Student: The target is the acyl carrier protein of Cyanidium caldarium: MVTKEEILKKVQSIVSEQLGISKEQVLVDSHFTNDLGADSLDNVELVMAIEEEFNIVISDIDAEKISNVREAVEFIIDKINNKANA

The starting nanobody, numbered sequentially along its chain, is: EVQLQESGGGLVQAGGSLRLSCAASGSTSSPVIMGWYRQAPGKQREVVAVISSRERTYYVDSVKGRFTISRDNAKNTVYLQMNSLKPEDTAVYYCNVLMTYSRDSREWGKGTLVTVSS

Modelled complex:
Amino acid sequence: MVTKEEILKKVQSIVSEQLGISKEQVLVDSHFTNDLGADSLDNVELVMAIEEEFNIVISDIDAEKISNVREAVEFIIDKINNKANA
Amino acid sequence: EVQLQESGGGLVQAGGSLRLSCAASGSTSSPVIMGWYRQAPGKQREVVAVISSRERTYYVDSVKGRFTISRDNAKNTVYLQMNSLKPEDTAVYYCNVLMTYSRDSREWGKGTLVTVSS
């Protein structure tokens, strides 16, 4: 079972690599667009990276709900737990 | 070292269609994202469409419903089907790949000119 802390570190690394910023700038409450400067393509590419890293599917509706690091982590945890329970 | 070979550009009348192709070679890994950008004279390069290895797509609003991006992972090739072309689609179209989910892994093609006459 993957811990929330492990997921958070992976998400921080993904965001850091995709946006070209340091991991120290990627806080749990950092808003991808407003705080980290992501444009619409960056947000799409972040979703693509998360799907690949965690081997999950993110619907367009769910992708629109993911605006910050915490929301991404919580979504991933929910998807991984539901996949294990299904 | 990744090499990108673009093809399919040319001159076409408004309302017409073109299909762009770009093959990525020189690596045993498939790119994680492939796509197309374009640059009209005097304008900034803009994204047109991208597609992931899982075939998630993104299109800029101005081409939705007219352009279709696809990829053949076995050939590491991305395609852009451009229908209902307009003069404002005239630009140099650049193939783009991301080899890993890192901004530093992005590679660009040399570009192919698409000219749409009225």

All structures here are computed, so every effect on binding is a prediction rather than a measurement.

Binder Arg54 salt-bridges target Glu52, and binder Tyr101 rests against target Gln18, Met48, Ala49 and Glu52. Evaluate p.Arg54Gly + p.Tyr101Leu: better binder, worse, or equivalent?

Tutor: Worse, by prediction. No reliable pose emerges, but both side chains shrink and may cover the target less well.

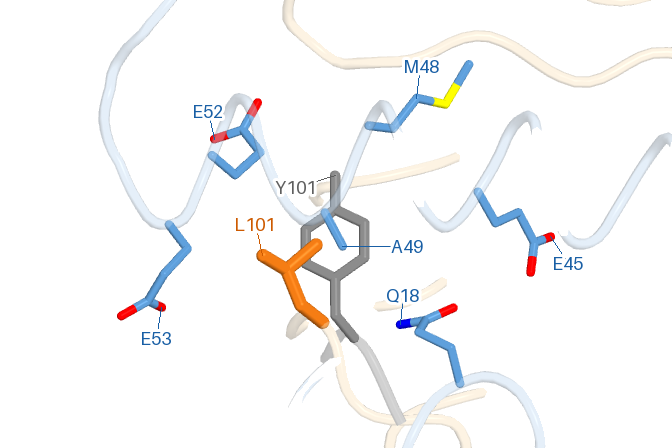
Binder p.Tyr101Leu, old side chain gray and new orange, near target Gln18, Met48 and Glu52 in blue. Throughout, dashed lines are the polar contacts of just the one model drawn; a bond that most other predictions lack is treated as absent in the text.

Student: Binder Ile33 and Ser52 both touch target Met48. Is the starting design improved by p.Ile33Leu + p.Ser52Tyr + p.Arg54Lys?

Tutor: It appears not; predicted binding worsens greatly. The pose is uncertain, though tyrosine may be too bulky for serine's place.

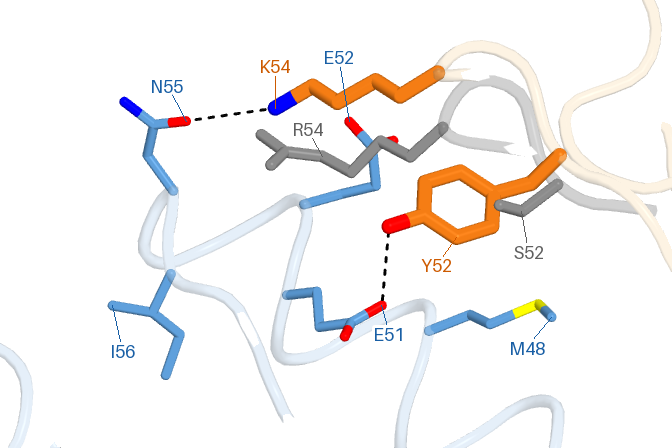
Binder p.Arg54Lys + p.Ser52Tyr near target Met48, Glu51 and Glu52.

Student: Binder Asp104, unlike Arg54, has no steady target partner. Is binding impaired by p.Arg54Leu + p.Asp104Asn?

Tutor: No, it's predicted to be preserved. Neither new residue holds a contact, suggesting Arg54's salt bridge is dispensable. The start remains the best design so far.

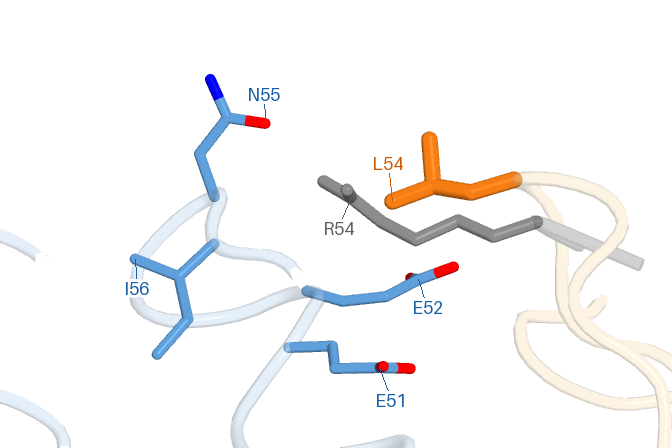
Binder p.Arg54Leu near target Glu51, Glu52 and Asn55.

Student: Binder Ser53 grazes target Glu52, which binder Tyr101 also touches. What's the effect of p.Ser53Arg + p.Tyr101Trp?

Tutor: Positive, as modelled, and both carry forward. Binder Arg53 takes over Arg54's salt bridge to target Glu52, while the tryptophan lies against target Met48, Ala49 and Glu52. The new charge pairing, the broader ring or both could help.

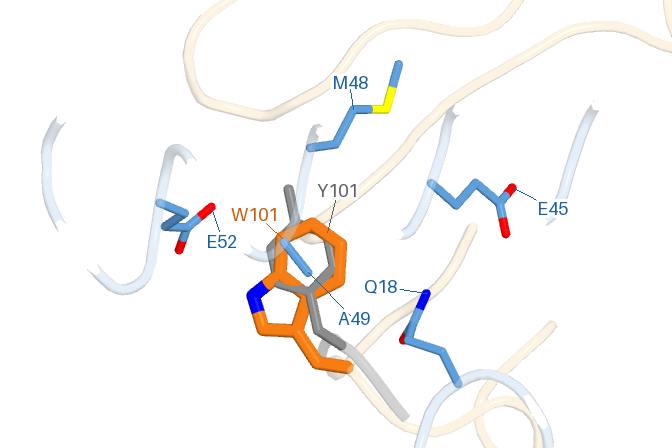
Binder p.Tyr101Trp near target Met48, Ala49 and Glu52.

Student: Binder Ser102 skims target Glu17 and Gln18, and binder Arg103 hydrogen-bonds to the target backbone at Glu17 and Leu19. Does p.Ser102Thr + p.Arg103Tyr improve things?

Tutor: It appears not; predicted binding hardly changes, and neither is kept. Threonine meets target Glu17, while tyrosine touches target Gly20 and retains the Glu17 bond, which joins two backbones and needs no particular side chain.

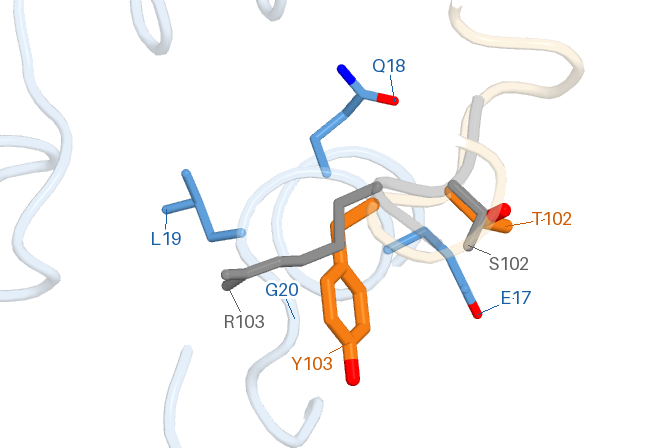
Binder p.Ser102Thr + p.Arg103Tyr near target Glu17 through Gly20.

Student: Binder Ser52 still touches target Met48, and binder Arg103 the target backbone. Is binding impaired by p.Ser52Thr + p.Arg103Phe?

Tutor: Yes, in the prediction. Threonine keeps its Met48 contact, but binder Val50 loses target Leu41, and binder Arg56 loses target Val47. Phenylalanine makes the same contacts as the tolerated tyrosine, so suspicion falls on threonine's extra methyl group.

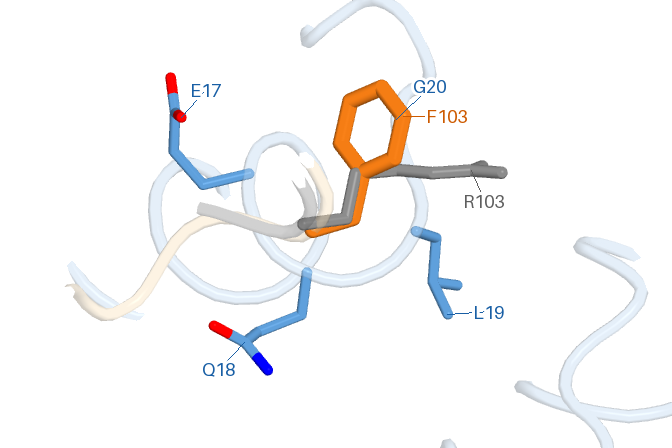
Binder p.Arg103Phe near target Glu17 through Gly20.

Student: Binder Arg54 touches target Glu51, Glu52 and Asn55, binder Glu55 has no steady partner, and binder Leu98 brushes target Gln18. Evaluate p.Arg54Leu + p.Glu55Gly + p.Leu98Arg.

Tutor: A better predicted binder, now the best design so far. Binder Arg98 hydrogen-bonds to target Gln18 and salt-bridges Glu45. Binder Leu54 leans on target Glu51 and Glu52, and binder Trp101 gains a hydrogen bond to the latter. Relocating a positive charge and removing a negative one plausibly suits this acidic surface.

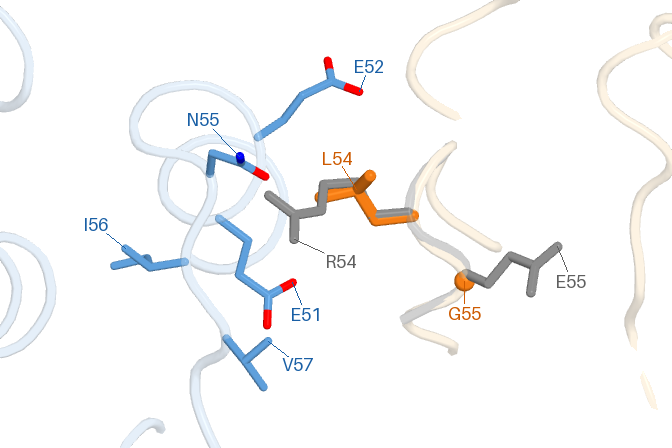
Binder p.Arg54Leu + p.Glu55Gly near target Glu51, Glu52 and Asn55.

Student: Binder Ile51 only just reaches target Met48, and binder Leu54 sits on those two glutamates. What's the effect of p.Ile51Leu + p.Leu54Gln?

Tutor: Strongly negative, by prediction. Binder Leu51 has no steady contact, while glutamine still touches both glutamates. The contacts don't explain so large a drop.

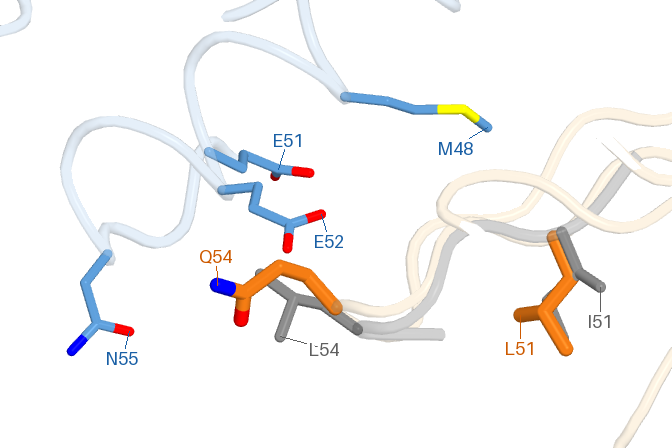
Binder p.Ile51Leu + p.Leu54Gln near target Met48, Glu51 and Glu52.

Student: Binder Arg56 salt-bridges target Glu51 and Asp60 and hydrogen-bonds to the target's Ile58 backbone. Is the design improved by p.Ser52Ile + p.Leu54Arg + p.Arg56Tyr?

Tutor: It appears not; modelled binding worsens sharply, with no dependable pose. Tyrosine cannot form those salt bridges, and isoleucine may crowd target Met48.

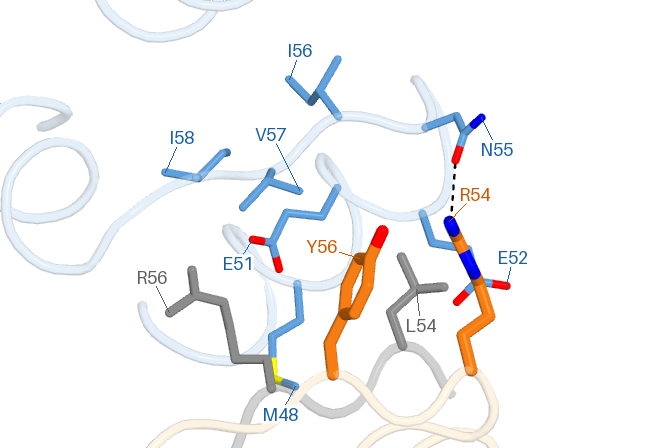
Binder p.Leu54Arg + p.Arg56Tyr near target Glu51, Glu52 and Ile58.

Student: Binder Ile33 touches target Glu45 and Met48, while binder Arg53 and Arg106 pair with target Glu52 and Glu45, respectively. Is binding impaired by p.Ile33Leu + p.Arg53His + p.Arg106Leu?

Tutor: Yes, severely, in the prediction. Binder Leu33 keeps the same partners, but both salt bridges vanish, the likely cost of two largely uncharged replacements.

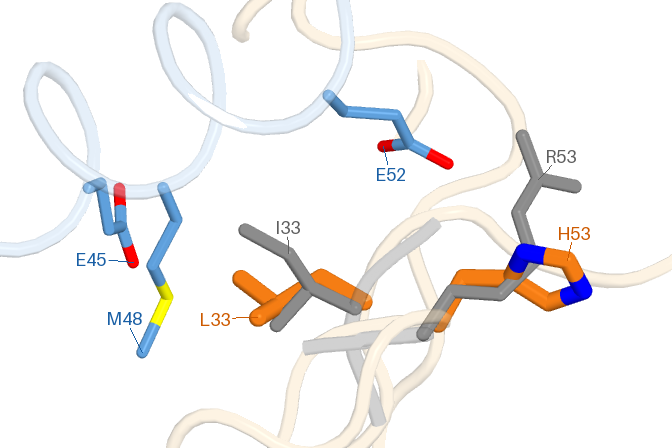
Binder p.Ile33Leu + p.Arg53His near target Glu45, Met48 and Glu52.

Student: Binder Thr28 and Met99 have no lasting target contacts. What's the effect of p.Thr28Ser + p.Met99Leu?

Tutor: Positive, as computed, so both carry forward. Neither new residue engages the target, and binder Arg98 even loses its salt bridge to target Glu45. The contacts leave this gain unexplained.

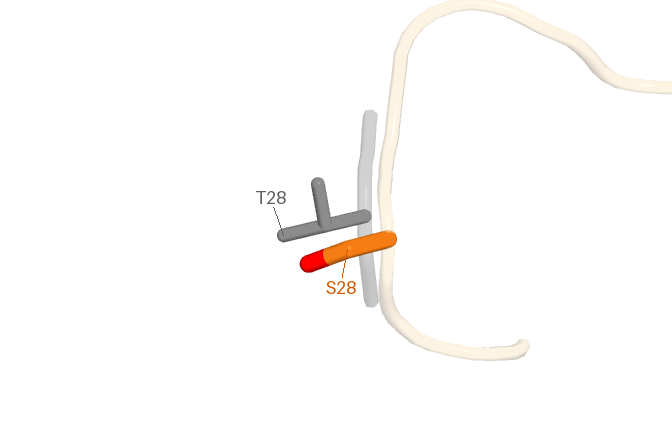
Binder p.Thr28Ser, with no target residue close enough to draw.

Student: Binder Arg53 pairs with target Glu52, and binder Arg98 still hydrogen-bonds to target Gln18. Evaluate p.Arg53Ser + p.Arg98Leu.

Tutor: A far worse predicted binder. Both replacements merely graze those partners. Losing two positive charges beside an acidic target probably matters.

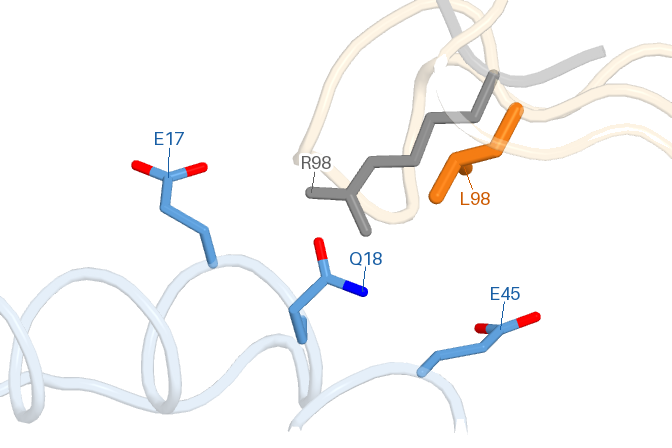
Binder p.Arg98Leu near target Glu17, Gln18 and Glu45.

Student: Binder Arg103 now just brushes target Glu17, while binder Arg53 holds its salt bridge. Does p.Arg53Ser + p.Arg103Glu improve the design?

Tutor: It appears not; predicted binding worsens. Binder Glu103 makes a backbone hydrogen bond to target Glu17, but the lost salt bridge and added negative charge may outweigh it.

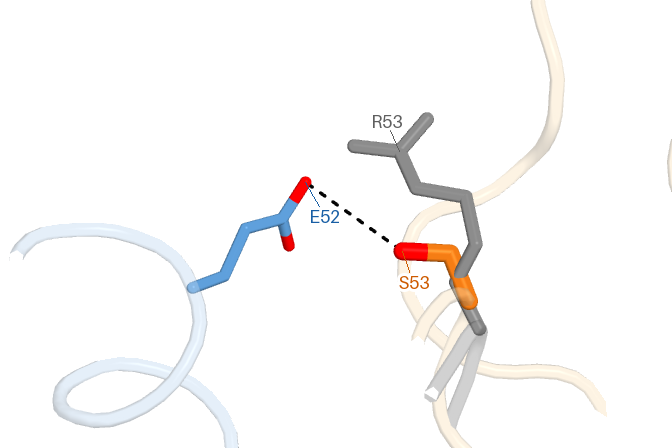
Binder p.Arg53Ser near target Glu52.

Student: Binder Arg53 and Leu54 both meet target Glu52. Is binding impaired by p.Arg53Tyr + p.Leu54Phe?

Tutor: Yes, heavily, as modelled. Tyrosine finds no steady partner, and phenylalanine touches target Glu52 but not Glu51. Aromatic bulk seems a poor replacement for charge pairing here.

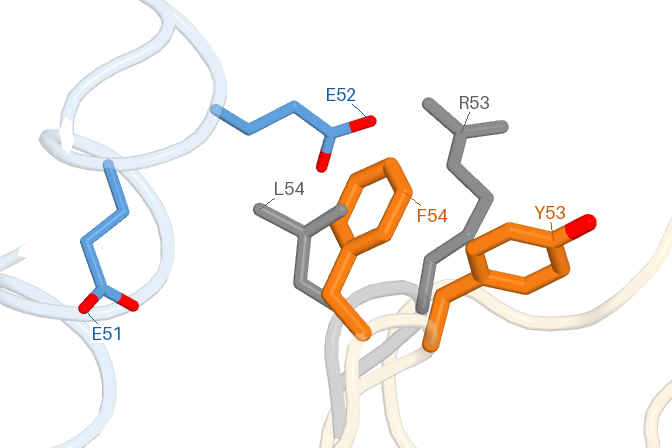
Binder p.Arg53Tyr + p.Leu54Phe near target Glu51 and Glu52.

Student: Binder Trp101 covers target Met48 and Ala49 and shares target Glu52 with binder Arg53. What's the effect of p.Arg53Ser + p.Trp101Arg?

Tutor: Strongly negative, by prediction, with no trustworthy pose. Net charge is unchanged, which suggests that the charge's position, the ring's nonpolar surface or both matter.

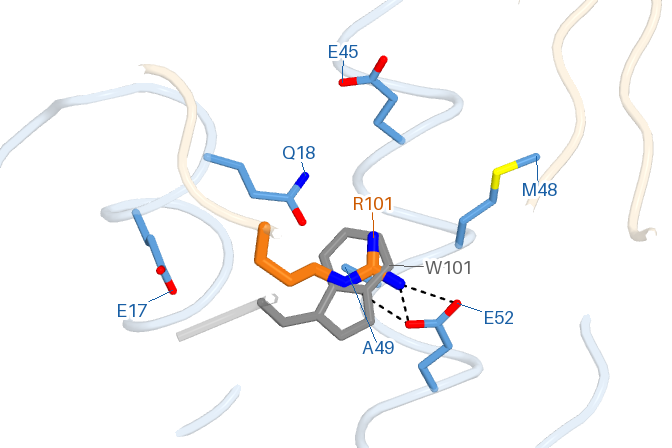
Binder p.Trp101Arg near target Met48, Ala49 and Glu52.

Student: Binder Tyr58 lies against target Ser40, Leu41 and Val44, and binder Arg98 bonds to target Gln18. Evaluate p.Tyr58Ser + p.Arg98Tyr.

Tutor: This variant is predicted to bind far worse. Serine reaches only target Val44. Binder Tyr98 hydrogen-bonds to target Glu45, which loses its salt bridge with binder Arg106. Reduced packing and disturbed charge pairing may both contribute.

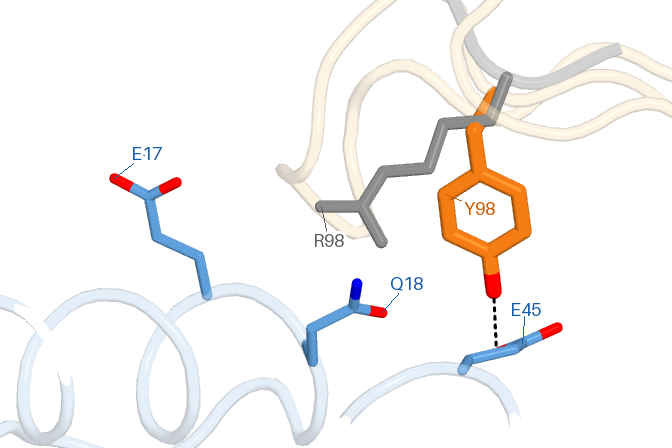
Binder p.Arg98Tyr near target Glu17, Gln18 and Glu45.

Student: Binder Val50 touches target Leu41, and binder Ser52 touches target Met48. Is the design improved by p.Val50Met + p.Ser52Leu?

Tutor: It appears not; predicted binding falls steeply, and the pose is unresolved. Larger side chains may not fit, even against these nonpolar partners.

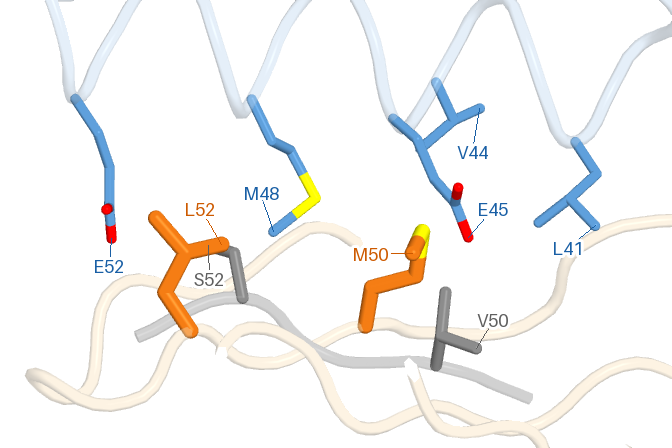
Binder p.Val50Met + p.Ser52Leu near target Leu41, Val44 and Met48.

Student: Which design is best overall?

Tutor: The one with p.Thr28Ser + p.Ser53Arg + p.Arg54Leu + p.Glu55Gly + p.Leu98Arg + p.Met99Leu + p.Tyr101Trp. It is predicted to bind far better than the start, with moderate confidence in its interface. Its sequence is: EVQLQESGGGLVQAGGSLRLSCAASGSSSSPVIMGWYRQAPGKQREVVAVISRLGRTYYVDSVKGRFTISRDNAKNTVYLQMNSLKPEDTAVYYCNVRLTWSRDSREWGKGTLVTVSS

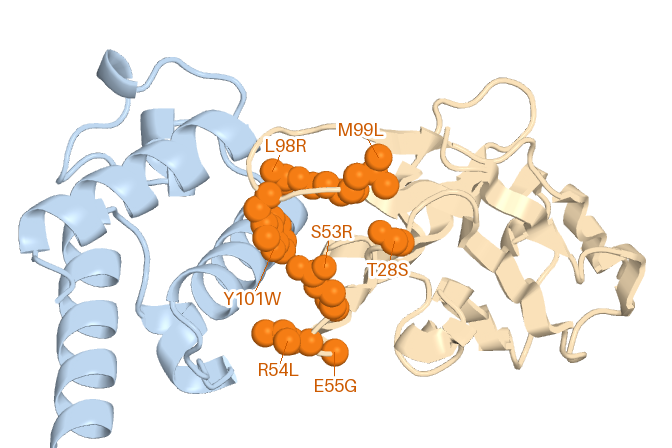
The whole final complex, target pale blue and binder pale orange, with side chains that differ from the start as orange spheres.

Student: What does this target want from a binder?

Tutor: The predictions favor nonpolar packing surrounded by well-placed arginines. Binder Val47, Val50 and Tyr58 cover target Leu41, while binder Ile33 and the broad Trp101 ring cover target Met48. Binder Arg53 pairs with target Glu52, binder Arg56 with target Glu51 and Asp60, and binder Arg106 with target Glu45. Binder Arg98 hydrogen-bonds to target Gln18.

Because the substitutions come in groups, individual roles remain inferences. Still, every variant that enlarges binder Ser52 or replaces binder Arg53 fares worse. The predictions favor keeping binder position 52 small, 53 positive, and 58 and 101 aromatic, and avoiding the loss of arginine at 56, 98 or 106.